User: How can a nanobody grip a small protein whose helices and loops mix greasy side chains with charged ones, when burying a charge without a partner is costly? My target is a Bacteroidota protein annotated as "transposase and inactivated derivatives", possibly just one domain of it.

Target sequence: MAYNKKGYYKRAKALQELTARYYEPERHDRCYKWVWRKYVYPQFGICYHSYLRYLHTAVPGEAL

Starting nanobody: DVQLVESGGGVVQPGGSLRLSCVASGYTSSFFWQGWYRQAPGKEREKVAHIKLGGETYYADSAKGRFTISRDESKNTVYLQMNSLRPEDTAAYYCRADRFKPHPAYWGQGTLVTVSS

Folding the sequences together gives this model.
Amino acid sequence: MAYNKKGYYKRAKALQELTARYYEPERHDRCYKWVWRKYVYPQFGICYHSYLRYLHTAVPGEAL
Amino acid sequence: DVQLVESGGGVVQPGGSLRLSCVASGYTSSFFWQGWYRQAPGKEREKVAHIKLGGETYYADSAKGRFTISRDESKNTVYLQMNSLRPEDTAAYYCRADRFKPHPAYWGQGTLVTVSS
Repeated sequence: MAYNKKGYYKRAKALQELTARYYEPERHDRCYKWVWRKYVYPQFGICYHSYLRYLHTAVPGEAL
Repeated sequence: DVQLVESGGGVVQPGGSLRLSCVASGYTSSFFWQGWYRQAPGKEREKVAHIKLGGETYYADSAKGRFTISRDESKNTVYLQMNSLRPEDTAAYYCRADRFKPHPAYWGQGTLVTVSS
């Protein structure tokens, strides 16, 4: 059984891991918006503000 | 809330070694980017090394083969092992950490490394 909260954290974690792969804080051509446009929007269909909200989400280490 | 504290700096002779430590406190889970930077007097701050969440590392050309970045997640600590030190490595060394969120980078206050005869 999937909870809304559990599914939300799973998506947050997936987006954070994807972002960690491609985002480079020292390169403007590898910014969050670039990651969102190239990898996040095509795959997840979420707007940029929603993407940023997932990145802000504190995902606990304990099981959900 | 996040605080980064560097240690392990000091005075060492050419050819010597130092191990720098950067301990994170506060909310420390999920740093996706951590690194070491240095600034010599009168020069711009430059990156020395970084390590990503998955363990991938990068080294500046001046550090390759001599410096090793590593992470101990159980201690919330990032290390810079510096071997074969040279006088041009003399600088203040700063650690940096970035969270997954769109937060600004977190910086420590620095630890001084002096390499001289």

Model: It needs to match both shape and polarity, and the starting design has no reliable modelled pose. All structures and effects on binding here are computed, not measured. Numbering runs sequentially along each chain, and mutations are always in the nanobody. Each step modifies the parent, the best design so far.

User: In what direction, if any, would valine in place of Tyr27 in CDR1, with phenylalanine in place of Lys52 in CDR2, move binding?

Model: Neither original residue has a known contact. Predicted binding moves downward. The variant also lacks a reliable pose, so contacts cannot say why.

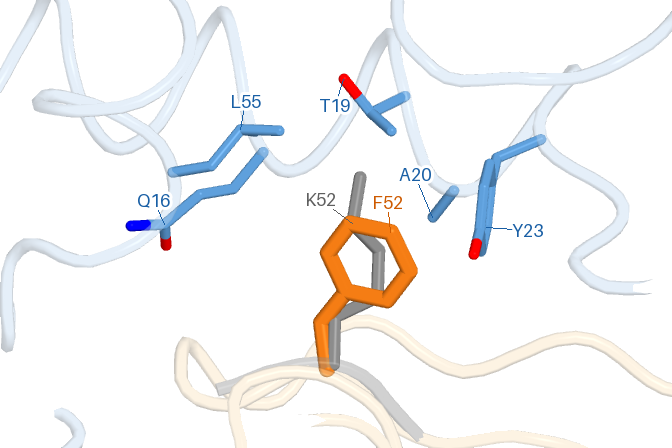
Phenylalanine in place of Lys52 near target Ala20 and Tyr23, with the old binder laid onto the new pose, the old side chain gray, the new one orange and target residues blue. Only one of the repeated predictions is pictured each time, with dashes for its possible hydrogen bonds; the discussion ignores those that don't recur across predictions.

User: True or false: serine in place of Phe100 and isoleucine in place of Pro102, both in CDR3, would boost affinity.

Model: False; predicted affinity goes down. Neither version settles convincingly on the target, leaving the cause open.

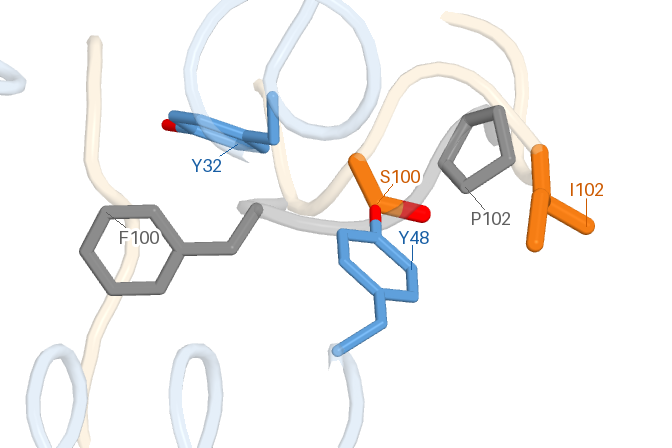
Serine in place of Phe100 and isoleucine in place of Pro102, with target Tyr32 and Tyr48 and the old binder laid onto the new pose.

User: Will methionine in place of Phe32 in CDR1, with phenylalanine in place of Pro102, let the nanobody engage more strongly?

Model: No, less strongly, according to the prediction. There are no trustworthy contacts before or after, and neither mutation can be singled out.

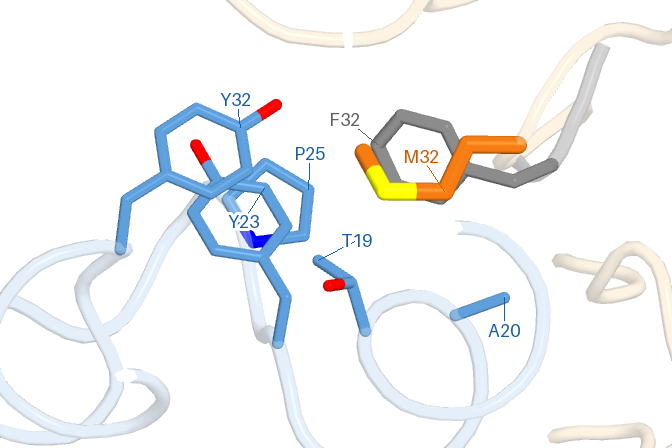
Methionine in place of Phe32, with target Ala20, Tyr23 and Tyr32.

User: Does asparagine in place of Arg96, in CDR3, help or hurt?

Model: It hurts predicted binding. A positive charge disappears, but with both poses uncertain, no partner can be assigned to it. The starting design remains the parent.

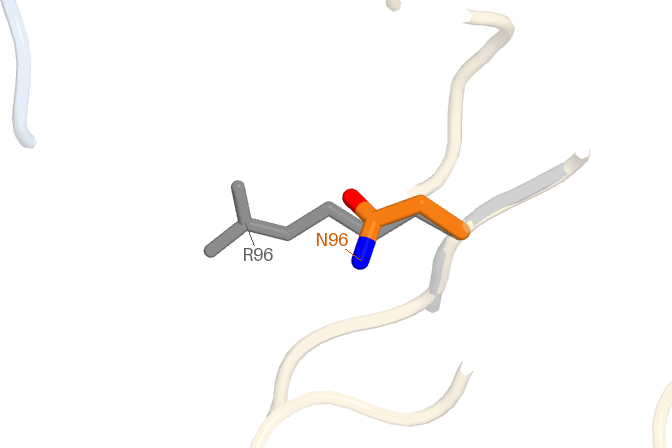
Asparagine in place of Arg96, with the old binder laid onto the new pose and no target residue close enough to draw.

User: Does a variant with tyrosine in place of Leu53 in CDR2 and tryptophan in place of Lys101 in CDR3 lose affinity?

Model: The old residues have no established partners. The variant is predicted to gain a great deal of affinity, and becomes the parent. A credible pose appears, with Tyr53 against target Ala20, Ala63 and Leu64. Trp101 rests on target Tyr32 and Leu52, and its backbone hydrogen-bonds to that tyrosine. Broad rings plausibly anchor both loops on nonpolar patches, though this step cannot divide the credit.

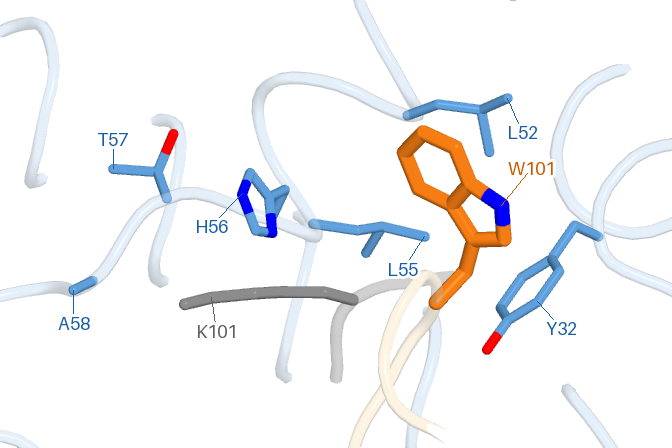
Tryptophan in place of Lys101, with target Tyr32, Leu52, Leu55 and His56.

User: Predict the outcome of isoleucine in place of Lys52 together with leucine in place of Trp101.

Model: Lys52 forms a salt bridge with target Glu24 and a hydrogen bond to the backbone of target Arg21, while Trp101 covers target Tyr32 and Leu52. Complex formation is predicted to be disfavoured. Ile52 touches target Ala20, and Leu101 meets target Tyr32 and His56, bonding to the latter's backbone. Contacts shift elsewhere too, so either mutation could be responsible.

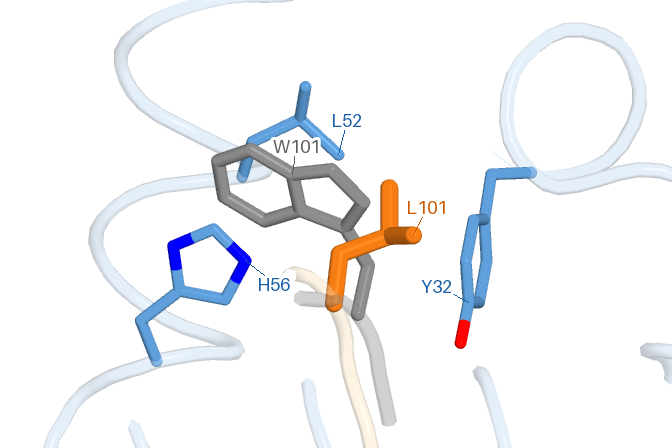
Leucine in place of Trp101, with target Tyr32, Leu52 and His56.

User: Which way does leucine in place of Trp101 move binding on its own?

Model: Starting from the same tryptophan on target Tyr32 and Leu52, predicted binding moves downward. Leucine keeps the backbone hydrogen bond and the contact with target Tyr32 but misses target Leu52. The larger ring system probably matters because it spans both.

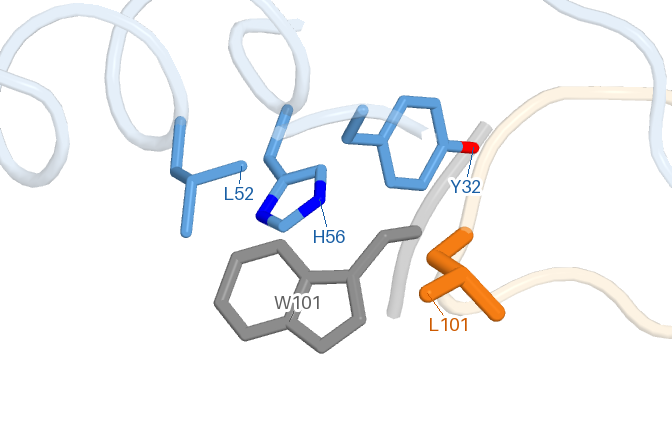
Leucine alone in place of Trp101, beside target Tyr32, Leu52 and His56.

User: True or false: phenylalanine in place of Tyr27, with leucine in place of Tyr53, would raise affinity.

Model: Tyr27 hydrogen-bonds to the backbone of target Leu64, and Tyr53 touches target Ala20, Ala63 and Leu64. The claim is false; computed affinity falls. Phe27, lacking the hydroxyl, has no lasting contact, and Leu53 retains only target Ala20. Both changes may loosen the hold on the target's C-terminal tail.

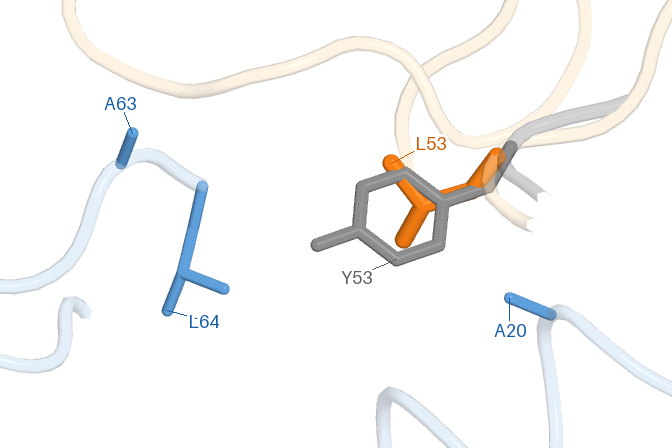
Leucine in place of Tyr53, with target Ala20, Ala63 and Leu64.

User: Will phenylalanine in place of Lys52, by itself, strengthen engagement?

Model: The lysine pairs with target Glu24 and the backbone of target Arg21. The variant is predicted to engage far less strongly, and no reliable pose survives. Those polar bonds are forfeited, but the rigid ring may also simply fit badly here.

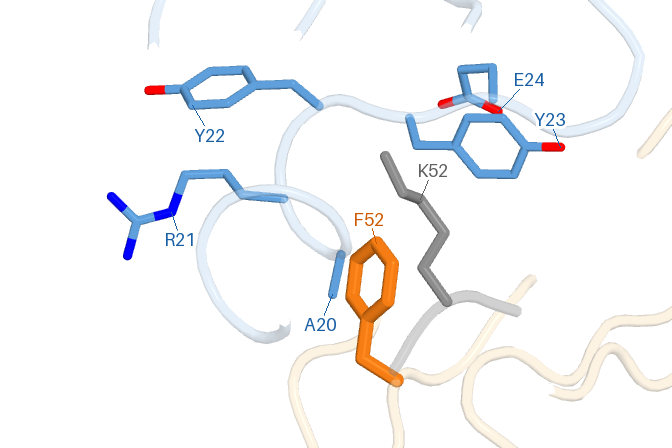
Phenylalanine in place of Lys52, with target Ala20, Arg21 and Glu24.

User: Do threonine in place of Ser29 and aspartate in place of Ser30, in CDR1, help or hurt?

Model: Ser29 hydrogen-bonds to the backbone of target Glu62 and touches target Ala63 and Leu64. Ser30 lies against target Ala63, bonded backbone to backbone. The pair hurts in the prediction. Thr29 keeps only target Ala63, and Asp30 has no stable partner. Extra bulk, or negative charge near the acidic end of the target, may disturb this close approach.

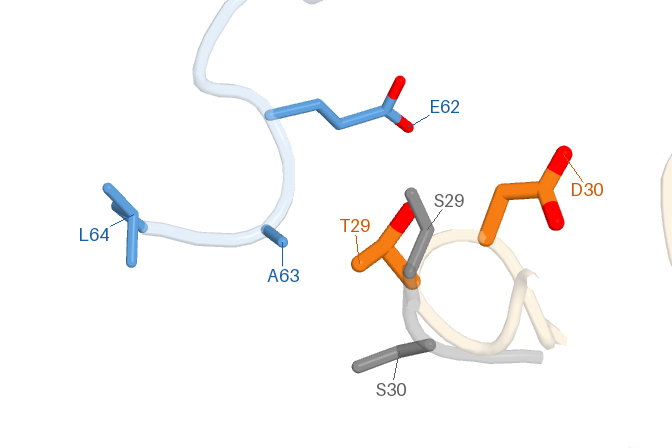
Threonine in place of Ser29 and aspartate in place of Ser30, with target Glu62, Ala63 and Leu64.

User: Is affinity lost with isoleucine in place of Lys52 and isoleucine in place of Gly54, both in CDR2?

Model: Lys52 has its bonds to target Arg21 and Glu24, while Gly54 has no regular contact. Predicted affinity rises greatly, making this the parent. Ile52 lies against target Ala20 and Arg21, and Ile54 against that same arginine, whose stem offers nonpolar surface.

Nanobody Trp33 now meets target Tyr23 and bonds to its backbone, nanobody Phe32 moves from target Pro25 to target Tyr32, and nanobody Tyr37 releases target Glu26. A snugger overall seating probably outweighs the lost polar bonds, though neither isoleucine earns the credit alone.

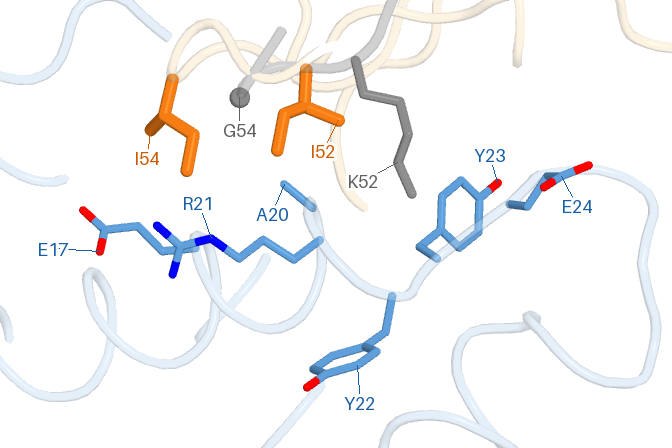
Isoleucine in place of both Lys52 and Gly54, with target Glu17, Ala20, Arg21 and Glu24.

User: What happens to complex formation with leucine in place of Phe32 and lysine in place of Ile52?

Model: Phe32 touches target Ala20, Tyr23 and Tyr32, and Ile52 touches target Ala20 and Arg21. Complex formation is predicted to be strongly disfavoured. Leu32 misses target Tyr32, and Lys52 regains the bond to target Arg21's backbone without the salt bridge. Nanobody Trp33 also loses target Tyr23, suggesting that the pair undoes the closer seating.

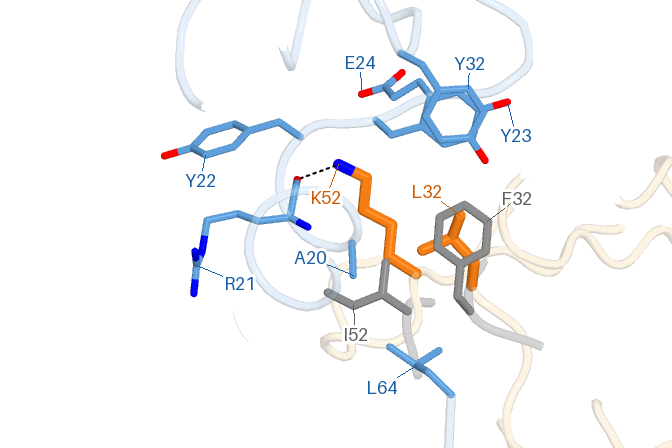
Leucine in place of Phe32 and lysine in place of Ile52, with target Ala20, Arg21, Tyr23 and Tyr32.

User: In what direction does leucine in place of Tyr53, alone, move binding?

Model: Tyr53 now contacts target Gln16, Glu17, Ala20 and Leu64, and hydrogen-bonds to the backbone of that glutamate. Predicted binding moves sharply downward. Leucine only grazes target Ala20, while nanobody Ser30 loses target Ala63 and nanobody Trp33 loses its hydrogen bond. Tyrosine's reach and hydroxyl seem to tie the target's helix and tail together, steadying CDR1 as well.

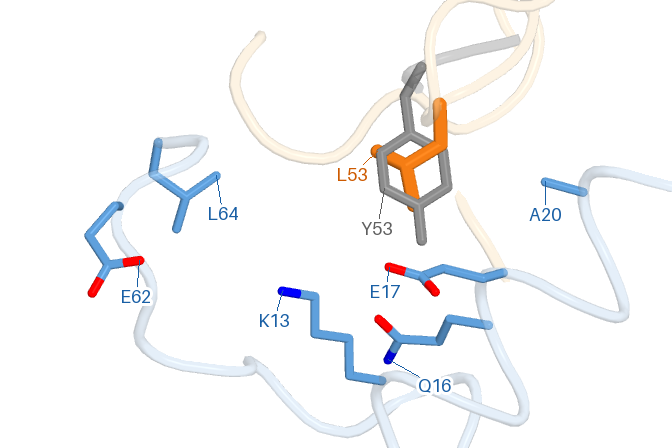
Leucine in place of Tyr53, with target Gln16, Glu17, Ala20 and Leu64.

User: True or false: valine in place of Ile54, with tryptophan in place of Phe100, would boost affinity.

Model: Ile54 touches target Arg21, and Phe100 sits among target Gln16, Thr19, Leu55 and Leu64. The claim is false; predicted affinity drops. Val54 meets target Glu17 instead, and Trp100 gains target Ala20 and Tyr32 but loses target Leu64. The larger ring may fit less well, although the valine could also be responsible.

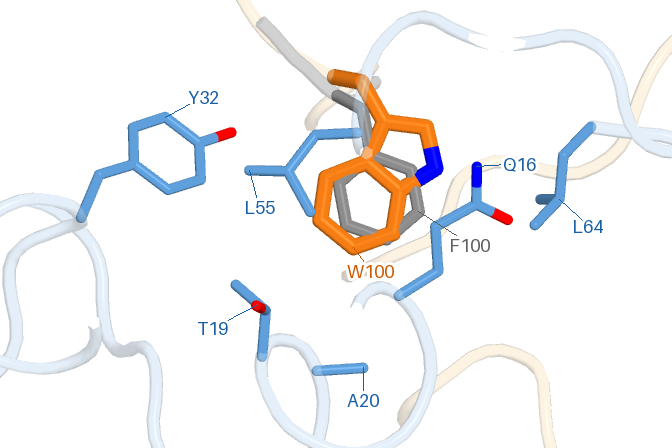
Tryptophan in place of Phe100, with target Gln16, Thr19, Tyr32, Leu55 and Leu64.

User: Will glycine in place of Ala105, in CDR3, let the nanobody engage more strongly?

Model: Ala105 makes no persistent target contact. The variant is predicted to engage more strongly, and becomes the parent. Gly105 makes none either, but nanobody Asp98 gains contact with target Tyr23 and nanobody Ile54 leaves target Arg21. Glycine may let the loop settle differently; the contacts alone do not explain the gain.

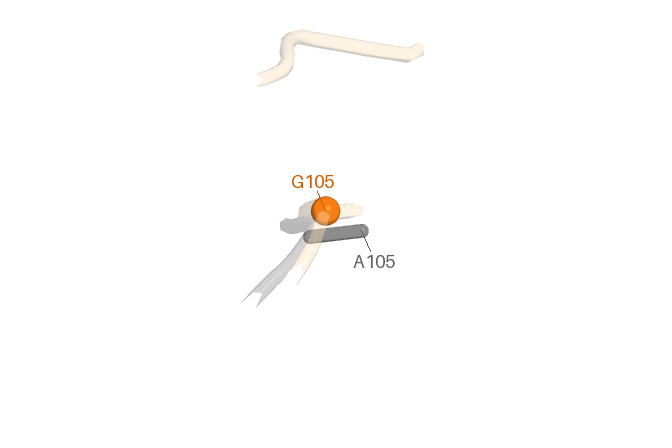
Glycine in place of Ala105, with no target residue close enough to draw.

User: Do leucine in place of Tyr53 and lysine in place of Trp101 help or hurt?

Model: Tyr53 links target Gln16, Glu17 and Ala20 to target Leu64, while Trp101 covers target Tyr32, Leu52 and His56. The pair hurts predicted binding severely, and the pose becomes unreliable. The other adopted mutations apparently cannot compensate for removing both aromatic anchors.

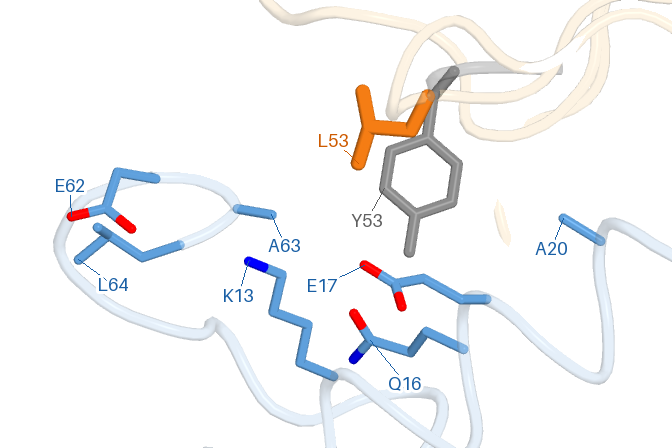
Leucine in place of Tyr53, with target Gln16, Glu17, Ala20 and Leu64.

User: Does a variant with tyrosine in place of Trp33 in CDR1 and leucine in place of Phe100 lose affinity?

Model: Trp33 touches target Tyr23 and Pro25 and bonds to that tyrosine's backbone, while Phe100 contacts target Gln16, Thr19, Leu55 and Leu64. Predicted affinity is roughly preserved, and the parent stays. Tyr33 lies on target Glu24 and Pro25, and Leu100 on target Gln16, Tyr32 and Leu55. Nanobody Phe32 shifts onto target Thr19 and Leu64, perhaps filling in for the lost ring.

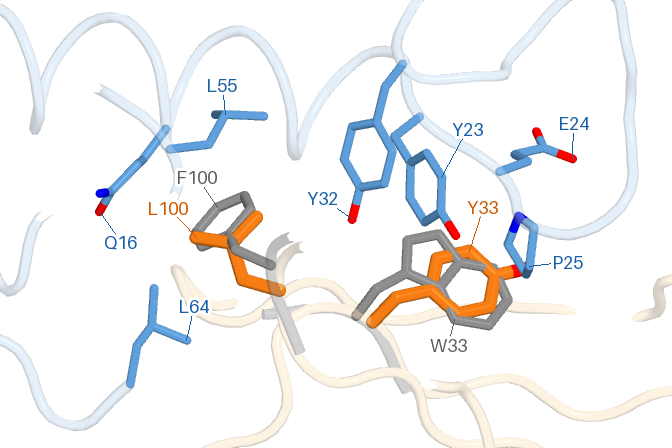
Leucine in place of Phe100 and tyrosine in place of Trp33, with target Gln16, Tyr23, Pro25, Tyr32 and Leu55.

User: Which design comes out best, and what does this target want?

Model: The best carries Ile52, Tyr53, Ile54, Trp101 and Gly105. It has a confident modelled interface and far better predicted binding than the start.

Final nanobody: DVQLVESGGGVVQPGGSLRLSCVASGYTSSFFWQGWYRQAPGKEREKVAHIIYIGETYYADSAKGRFTISRDESKNTVYLQMNSLRPEDTAAYYCRADRFWPHPGYWGQGTLVTVSS

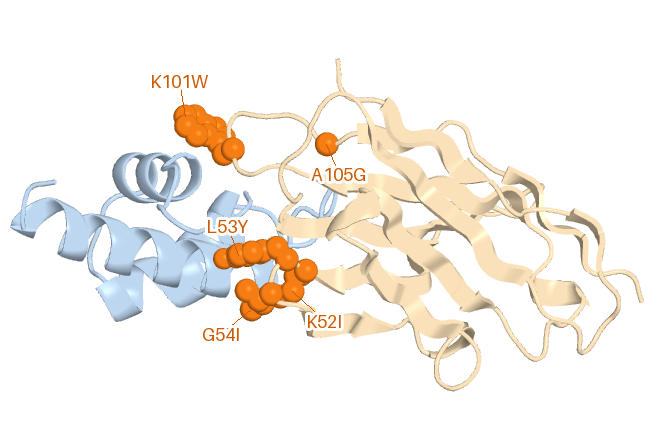
The whole final complex, with the target pale blue, the binder pale orange and side chains that differ from the start as orange spheres.

The predictions favor aromatic anchors, most clearly Tyr53 between the target's Gln16 to Ala20 stretch and its tail, and Trp101 over target Tyr32, Leu52 and His56. They favor paired isoleucines at 52 and 54 along the target helix bearing Glu17, Ala20 and Arg21, small serines at 29 and 30 beside the tail, and glycine at 105. Nanobody Phe32, Trp33 and Phe100 supply further nonpolar contact, with Tyr33 and Leu100 tolerated together.

Salt bridges complete the modelled interface: nanobody Arg45 and Arg96 with target Glu26, nanobody Lys47 with target Glu24, and nanobody Glu56 with target Arg21. None is tested alone in this pose.

The predictions argue against leucine at nanobody position 53 or 101 and phenylalanine at 52, and against combining Leu32 with Lys52, Thr29 with Asp30, or Val54 with Trp100. Hydrophobicity alone seems insufficient: each side chain needs the reach and shape to suit its patch.